The most distinctive residue of the site was an aspartate on a target helix, exposed among other acidic side chains and bordered by a hydrophobic surface. It belonged to a RelE/ParE family toxin from Collinsella, the toxin half of a type II toxin-antitoxin system. The binder was a minibinder of 94 residues.

Target sequence: MAYNVKILPTAEQEVDDIVDYLLGHGIFTARHFPDKYRSQLQLLQSGVVDYGLSKLPELAVLGYHACLVNSYVMLYYYDNEDVVIAHVFHQSQDYAALVISRNRFELLDDD
Starting binder sequence: MSPELREVRADLDAVERTLRRPQVTREESLAVLQALRDAVARAEGVLRAVPPGSREAGDARRLLDRIRELADMGRAAVSRRKAARRREERRRRR

Predicted complex (target, then binder):
Amino acid sequence: MAYNVKILPTAEQEVDDIVDYLLGHGIFTARHFPDKYRSQLQLLQSGVVDYGLSKLPELAVLGYHACLVNSYVMLYYYDNEDVVIAHVFHQSQDYAALVISRNRFELLDDD
Amino acid sequence: MSPELREVRADLDAVERTLRRPQVTREESLAVLQALRDAVARAEGVLRAVPPGSREAGDARRLLDRIRELADMGRAAVSRRKAARRREERRRRR
Repeated sequence: MAYNVKILPTAEQEVDDIVDYLLGHGIFTARHFPDKYRSQLQLLQSGVVDYGLSKLPELAVLGYHACLVNSYVMLYYYDNEDVVIAHVFHQSQDYAALVISRNRFELLDDD
Repeated sequence: MSPELREVRADLDAVERTLRRPQVTREESLAVLQALRDAVARAEGVLRAVPPGSREAGDARRLLDRIRELADMGRAAVSRRKAARRREERRRRR
């Protein structure tokens, strides 16, 4: 069973922020984010792994699955044959609050 | 320069060519980050394996300095992409 990986603009922006941070602070310290990010996307694409819904109830009720990329949490959901990457945050962030805030912003942005 | 460090230098030359382009994609920025981190690991590996003060140690440190400069260029490329996206978002919202 295989999926098409789609990466939402929110996740793309969050990845840009991670890349900027790591270029400024992490180039000499920790293991590589890009390798692990790509590997995780490939695993999700393959359909071989099932990480399950987020352990955070407010995200689980919205249908978000969660997996790790090093110290980052990747939030994703399934839409038919697509696996949709919605967010990527550092695990120390209050990422449930950030997701809910950004969902409200997007709904209110018609104004 | 040792064969190991010559390979590192060649990888950094490729990174620099990517970063000198006016537009650098997200995928390219991820590849740059990966390549720079790999280059650090290789150059630091050489430093651990050779005498302090050797020519080889000096070469490795110079490559580490170049990696810092390329990381700065990489940040500038990400900043340009973020700015371009903000301009596109404002145009869409009007």

That aspartate was Asp16. With Glu12, Asp17 and Asp20 it gave the target a strongly negative face. Beside it ran a hydrophobic surface that included Val15, Val19, Leu22, Leu23, Ile27, Phe28, Phe33 and Pro34, with Arg31, His32 and Asp35 at its polar edge. In the starting design, helix 2 of the binder laid Leu30 and Leu33 on the hydrophobic surface, while Arg26 on helix 2 and Arg75, Arg81 and Lys82 on helix 3 formed salt bridges with the acids.

All structures and binding outcomes were computed by a model, not measured, and whether any design truly binds is unknown. Each mutant was compared with the baseline, the best design so far, which at first was the starting design.

## Leu36Pro + Arg81Thr

Versus the baseline, Leu36Pro + Arg81Thr was predicted to bind far worse, so the baseline stayed unchanged. Leu36, on helix 2, had packed against the target's Ile27, and Arg81, on helix 3, had formed a salt bridge with Asp16. The model placed neither replacement with confidence. Proline generally disrupts a helix and threonine carries no charge, so either change may have contributed; the pair was not separated.

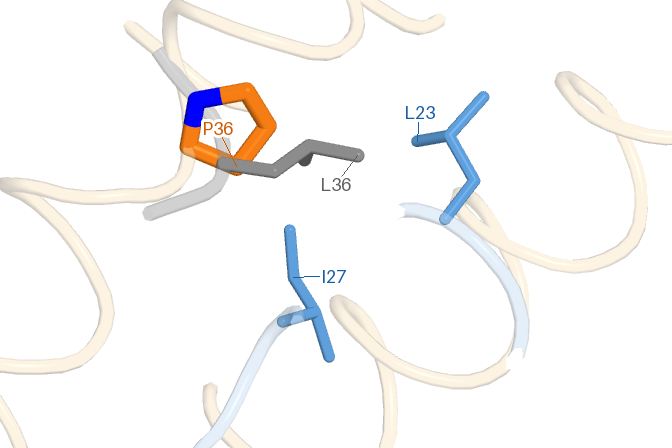
The substitution Leu36Pro, laid onto the earlier design's pose, near the target's Leu23 and Ile27, with the old side chain gray, the new one orange and target residues blue. Only one of the repeated predictions is pictured each time, with dashes for its possible hydrogen bonds; the discussion ignores those that don't recur across predictions.

## Leu64Met

As long as Leu64Met was included, the binder was expected to track the baseline closely, and the substitution was not carried forward. Leu64, on helix 3, had only grazed the target's Phe28, whereas Met64 packed against it. Elsewhere, Arg37 lost its packing on Ile27. The near-tie probably reflected the similarity of two hydrophobic side chains of comparable size.

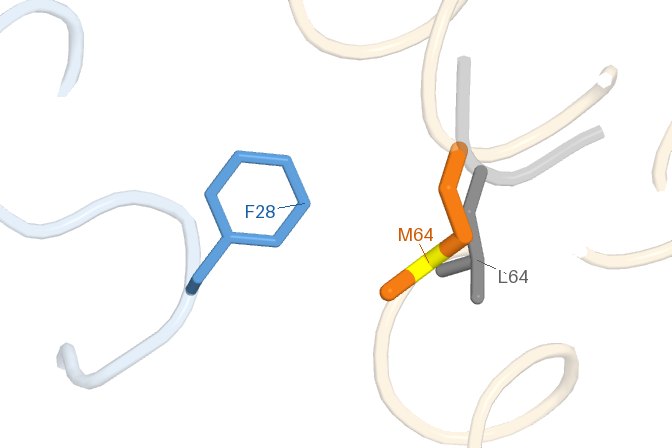
The substitution Leu64Met beside the target's Phe28.

## Arg37Tyr

Arg37Tyr appeared strongly beneficial to binding in the model's prediction, and it became part of the new baseline. Arg37, on helix 2, had packed only on the target's Ile27. Tyr37 kept that contact and added Ala30, Arg31, His32 and Pro34. Because Arg31 is itself positively charged, an uncharged side chain was probably better suited to this patch than another positive one.

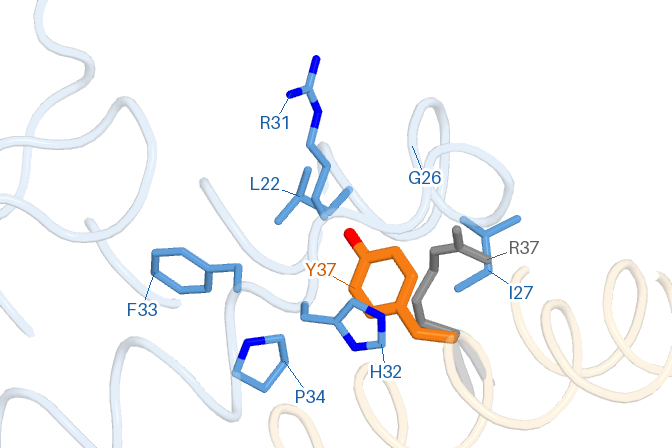
The substitution Arg37Tyr among target residues including Ile27, Arg31, His32 and Pro34.

## Arg26Lys + Arg68Asn

Given Arg26Lys + Arg68Asn, the model expected binding that was greatly diminished, and the baseline was kept. Arg26, on helix 2, had packed on the target's Glu12 and Val15 and formed a salt bridge with Glu12; Lys26 kept only the packing on Glu12. On helix 3, Asn68 still packed on Phe28, as Arg68 had. Arg75 lost its hydrogen bond to the backbone of Asp20, although Arg85 gained a salt bridge with Asp16. The lost ion pair at Glu12 was a likely factor, but the two substitutions were not tested apart.

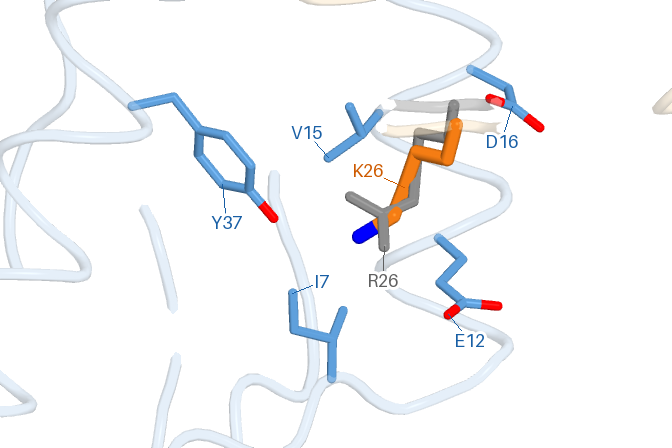
The substitution Arg26Lys near the target's Glu12, Val15 and Asp16.

## Gly74Asp

Predicted binding with Gly74Asp worsened greatly, and the substitution was dropped. Gly74, on helix 3, had made only slight contact with the target's Leu23. Asp74 packed against that leucine, yet the added contact brought no predicted gain. A charged group is poorly matched to a hydrophobic side chain, which may explain the loss.

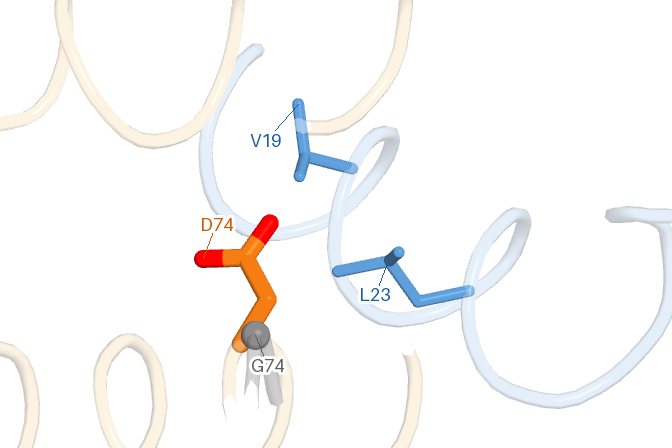
The substitution Gly74Asp near the target's Val19 and Leu23.

## Leu30Val

Leu30Val: a far worse binder, by prediction, and the baseline was retained. Leu30, near the middle of the helix 2 face, had packed on the target's Val15, Val19, Phe33, Pro34 and Tyr37. Val30 kept only Pro34. Nearby, Gln34 lost its hydrogen bond to His32, and the binder's Tyr37 lost its packing on Ala30. New contacts from Leu64 to Phe28 and from Arg85 to Asp16 did not compensate. Valine was probably too small to cover this hydrophobic patch.

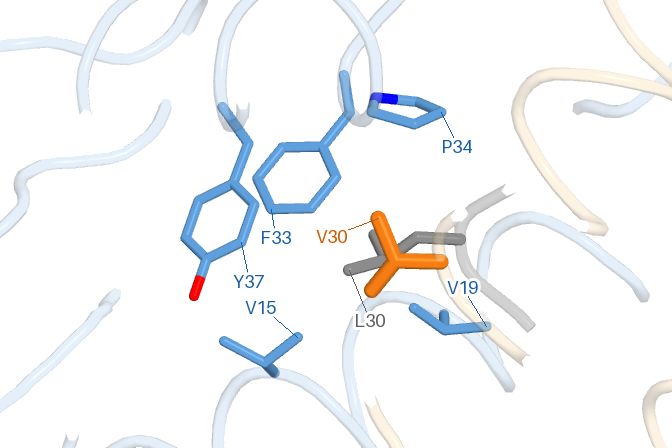
The substitution Leu30Val facing the target's Val15, Val19, Phe33, Pro34 and Tyr37.

## Leu30Trp + Leu33Met

Versus the baseline, Leu30Trp + Leu33Met was predicted to bind far worse, and neither substitution was kept. Both leucines sat on helix 2: Leu30 on the hydrophobic patch just described, and Leu33 against the target's Val19, Leu22, Leu23 and Pro34. Neither new side chain was positioned reliably, so the contacts could not explain the result. The much larger tryptophan may not have fitted the space left by leucine, but the pair could not be disentangled.

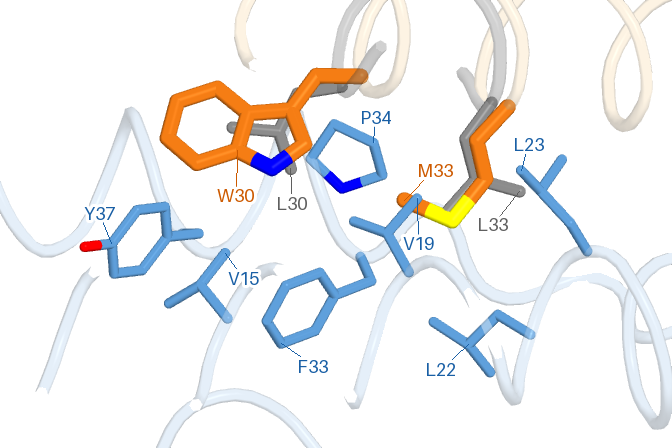
The substitutions Leu30Trp and Leu33Met near target residues including Val19, Leu23, Phe33 and Pro34.

## Tyr37Lys + Val78Arg

As long as Tyr37Lys + Val78Arg was included, the binder was expected to underperform the baseline by a wide margin, and the baseline stood. On helix 2, Lys37 exchanged much of tyrosine's packing for hydrogen bonds to Thr29 and to the backbone of Gly26, Thr29 and Arg31 on the target. On helix 3, Val78 had packed on Asp16; Arg78 formed salt bridges with Asp16 and Asp20. Meanwhile, Arg26 and Leu30 both lost packing on Val15, and Leu30 also lost Phe33. A positive charge near Arg31 may have been unfavorable, but the effects of the two substitutions remained mixed.

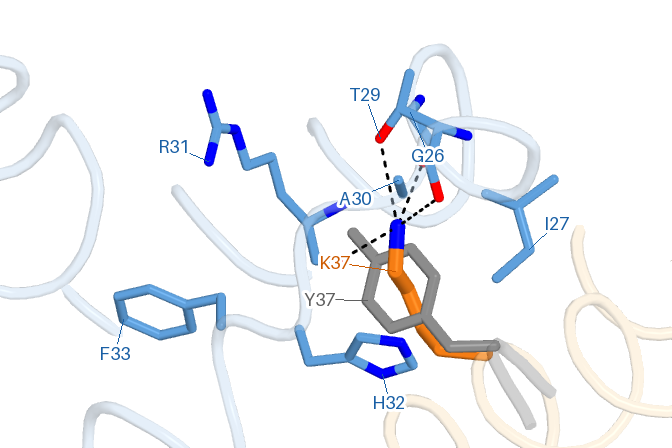
The substitution Tyr37Lys near target residues including Gly26, Thr29, Arg31 and His32.

## Asp38Gly + Arg92Asn

Asp38Gly + Arg92Asn appeared detrimental to binding in the prediction, and the baseline was not changed. Asp38, on helix 2, had brushed the target's His32, and Gly38 touched nothing steadily. Residue 92, on helix 3, had no steady target contact before or after. Around the glycine, Gln34 lost its hydrogen bonds to His32 and to the backbone of Asp35, and Tyr37 lost its packing on His32. Glycine tends to loosen a helix, which might account for these losses, though the pair was tested only together.

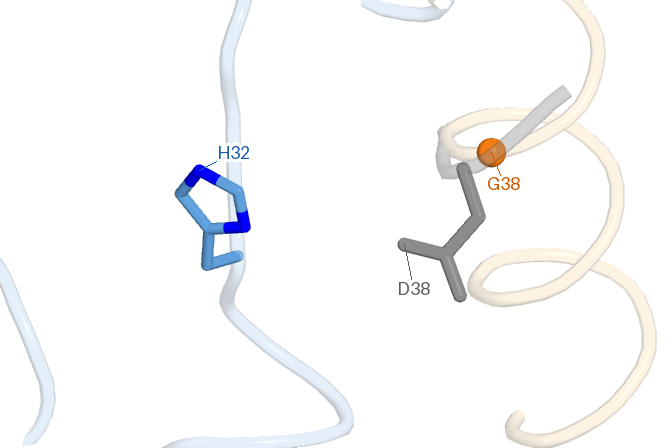
The substitution Asp38Gly near the target's His32.

## Gln34Leu + Leu36Tyr

Given Gln34Leu + Leu36Tyr, the model expected binding that was far weaker, so both were set aside. Gln34, on helix 2, had made hydrogen bonds to the target's His32 and Asp35, including the Asp35 backbone, and had packed on Pro34. Leu34 kept only packing on Asp35. Tyr36 improved on the slight contacts of Leu36 by packing on Leu23 and Ile27. Leucine's side chain cannot form hydrogen bonds, a probable cost at this polar edge, but the contribution of Tyr36 was not isolated.

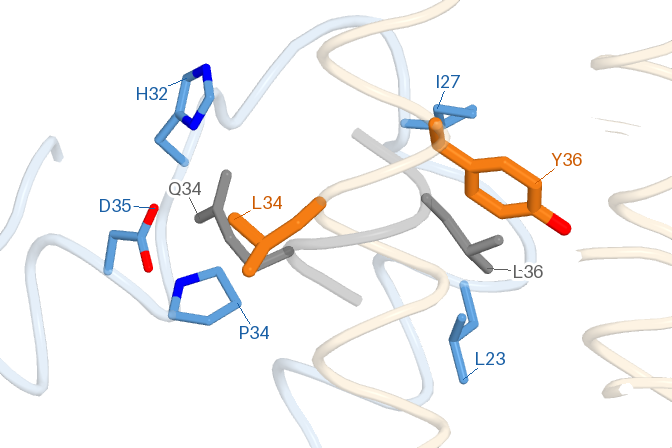
The substitutions Gln34Leu and Leu36Tyr near target residues including Leu23, Ile27, His32 and Asp35.

## Ser29Asn

Predicted binding with Ser29Asn held at about the baseline level, and the substitution was not adopted. Ser29, on helix 2, had lightly touched the target's Val19, and Asn29 did the same. The one recorded loss was the packing of Arg26 on Val15. One small polar side chain had replaced another at a position of little contact, which probably explains the small effect.

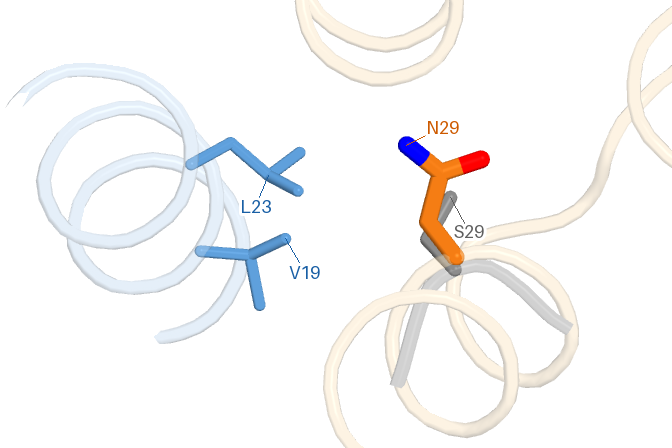
The substitution Ser29Asn near the target's Val19 and Leu23.

## Ala71Leu

Ala71Leu: a far worse binder, by prediction, and alanine was retained. Ala71, on helix 3, had barely met the target's Leu23, while Leu71 packed on both Leu23 and Ile27. Arg85 also gained a salt bridge with Asp16, but Arg68 lost its packing on Phe28. The larger side chain may have crowded the interface despite its suitable hydrophobic character.

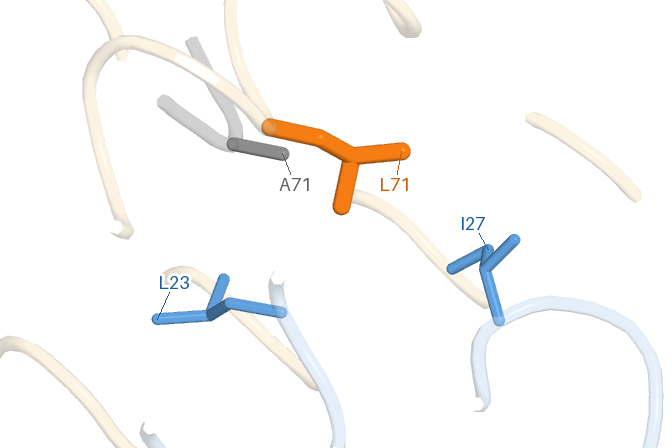
The substitution Ala71Leu near the target's Leu23 and Ile27.

## Ile67Val + Val78Ile

Versus the baseline, Ile67Val + Val78Ile was predicted to bind better, and both substitutions joined the baseline. On helix 3, Ile67 had only skimmed the target's Ile27, whereas Val67 packed on Phe28. Val78 had packed on Asp16; Ile78 reached Asp16, Val19 and Asp20. Ala71 also came to pack on Leu23. The longer isoleucine probably covered more of the surface around Val19, but the gain belonged to the pair.

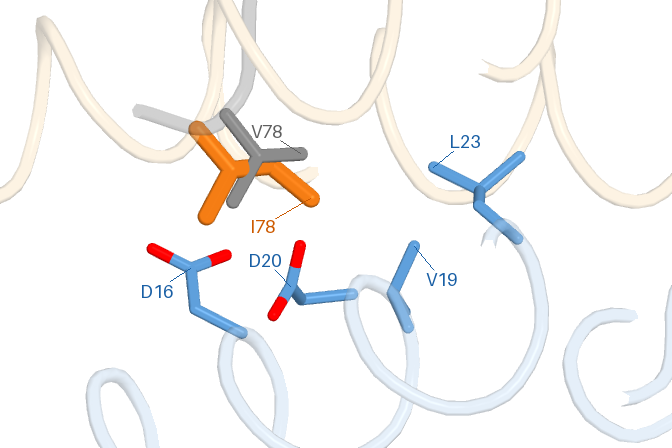
The substitution Val78Ile near the target's Asp16, Val19, Asp20 and Leu23.

## Thr18Val

As long as Thr18Val was included, the binder was expected to track the baseline closely, and threonine was kept. Residue 18 lay on helix 1 and made no steady contact with the target in either form. Its distance from the interface probably explains the lack of effect.

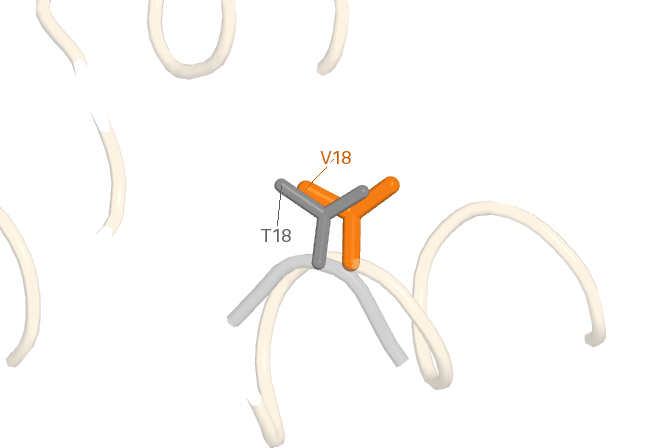
The substitution Thr18Val, with no target residue close enough to be drawn.

## Tyr37Gln

Tyr37Gln appeared inconsequential for predicted binding, and Tyr37 stayed in the baseline. Gln37 kept the packing on the target's Ile27 and gained a hydrogen bond to the backbone of Gly26, but gave up Ala30, Arg31, His32 and Pro34. Elsewhere, Arg26 packed on Asp16 and Asp38 formed a hydrogen bond to His32, while Arg85 lost Gln13. Glutamine, like tyrosine, is uncharged and can form hydrogen bonds, which may be why it was tolerated.

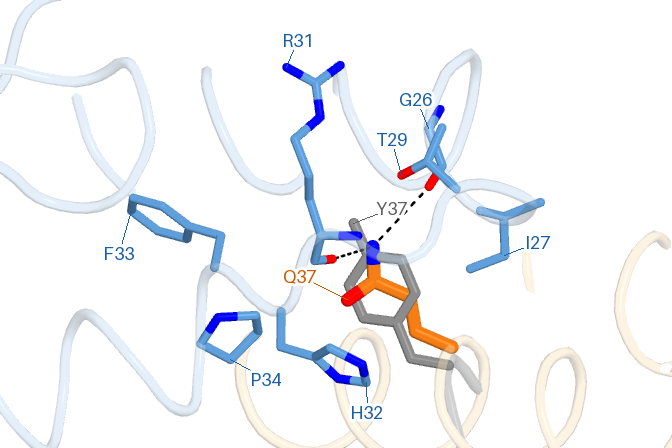
The substitution Tyr37Gln near target residues including Gly26, Ile27, Arg31 and His32.

## Lys82Arg

Given Lys82Arg, the model expected binding that was essentially unaltered, and lysine was retained. Lys82, on helix 3, had formed a salt bridge with the target's Asp17; Arg82 paired with both Asp17 and Asp20. Arg85 lost its packing on Gln13, and the binder's Asp38 came close to the like-charged Asp35. Both versions supplied the positive charge that suits this acidic face, a likely reason for the similar result.

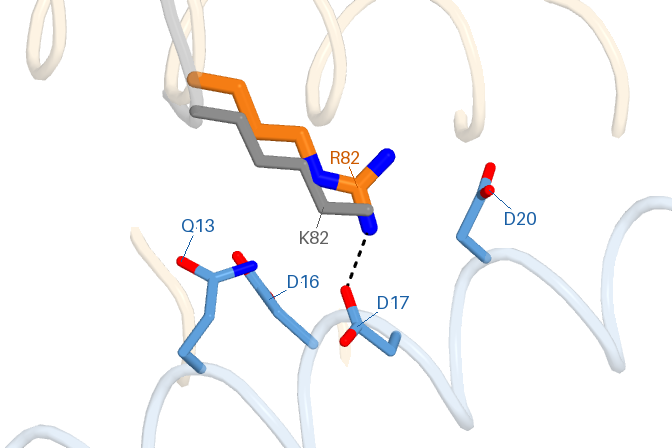
The substitution Lys82Arg near the target's Gln13, Asp16, Asp17 and Asp20.

## Leu30Ile + Tyr37Gln

Predicted binding with Leu30Ile + Tyr37Gln held close to the baseline, and neither substitution was carried forward. Ile30 still packed on the target's Val15, Pro34 and Tyr37, though not on Val19 or Phe33. Gln37 retained only Ile27. Gln34 lost its hydrogen bond to His32 and its packing on Asp35. Isoleucine matches leucine in size and hydrophobicity, which may have preserved enough of the central contact.

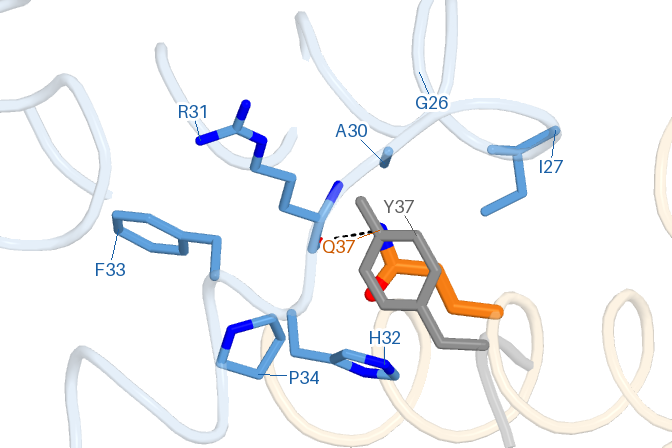
The substitution Tyr37Gln, from the mutant that also carried Leu30Ile, near target residues including Ile27, Arg31, His32 and Pro34.

## Glu44Gln

Glu44Gln: a better binder, by prediction, and it entered the baseline. Glu44, on helix 2, had barely touched the target's Phe28, while Gln44 formed a hydrogen bond to that residue's backbone. Leu64 also packed on Phe28. These gains accompanied lost contacts from Leu36 to Ile27, Ile78 to Asp16 and Arg85 to Gln13, and Asp38 again lay near Asp35. The new hydrogen bond, together with removal of a negative charge, probably favored glutamine.

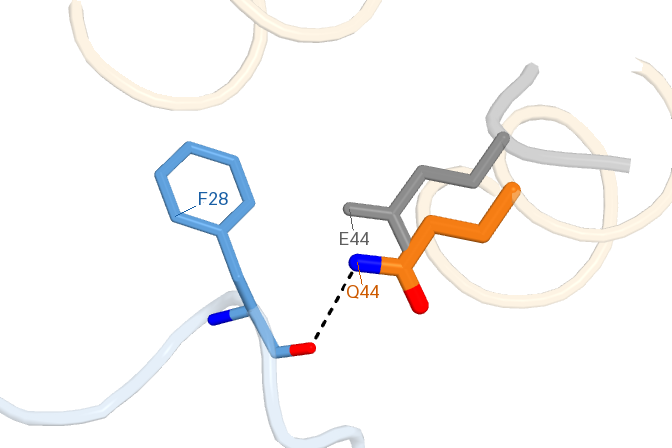
The substitution Glu44Gln near the target's Phe28.

## The best design and what the target wants

The Glu44Gln mutant was the best design overall. It combined Arg37Tyr, Ile67Val, Val78Ile and Glu44Gln, and was predicted to bind far better than the starting design.

Final binder sequence: MSPELREVRADLDAVERTLRRPQVTREESLAVLQALYDAVARAQGVLRAVPPGSREAGDARRLLDRVRELADMGRAAISRRKAARRREERRRRR

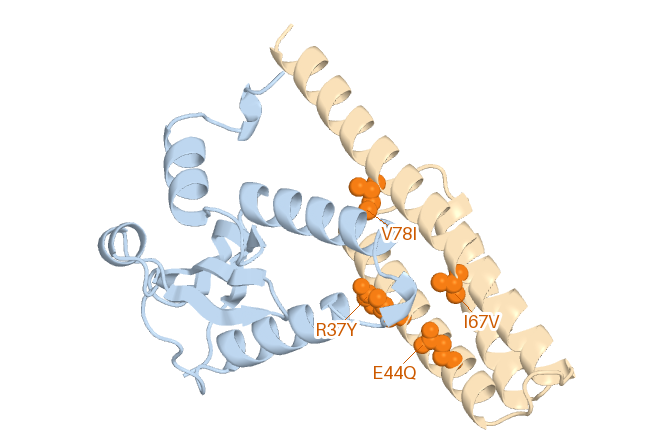
The whole final complex, with the target pale blue, the binder pale orange and the side chains that differ from the start shown as orange spheres.

The predictions favored a binder that met the target's acidic helix with positive charge and its hydrophobic surface with well-sized aliphatic side chains. Arg26, Arg75, Arg81 and Lys82 supplied the charge. Arginine also served at position 82, whereas losses accompanied Arg26Lys and Arg81Thr, each tested alongside another change.

At position 30, leucine was favored and isoleucine appeared tolerable, while valine was too costly; tryptophan also failed, though only alongside Leu33Met. Position 78 seemed to suit isoleucine, and position 67 valine, but that support came from a joint test. Ala71 was best left small, and Gly74 was best not replaced by aspartate.

At the polar edge, position 37 favored an uncharged side chain, with tyrosine and glutamine nearly equivalent. Gln34 was worth keeping for its hydrogen bonds, although its replacement was never tested alone. Gln44 was preferred to glutamate beside Phe28. The predictions also cautioned against proline or glycine within helix 2, again from paired changes, and against counting contacts as proof of progress: several mutants gained contacts and were still predicted to bind far worse.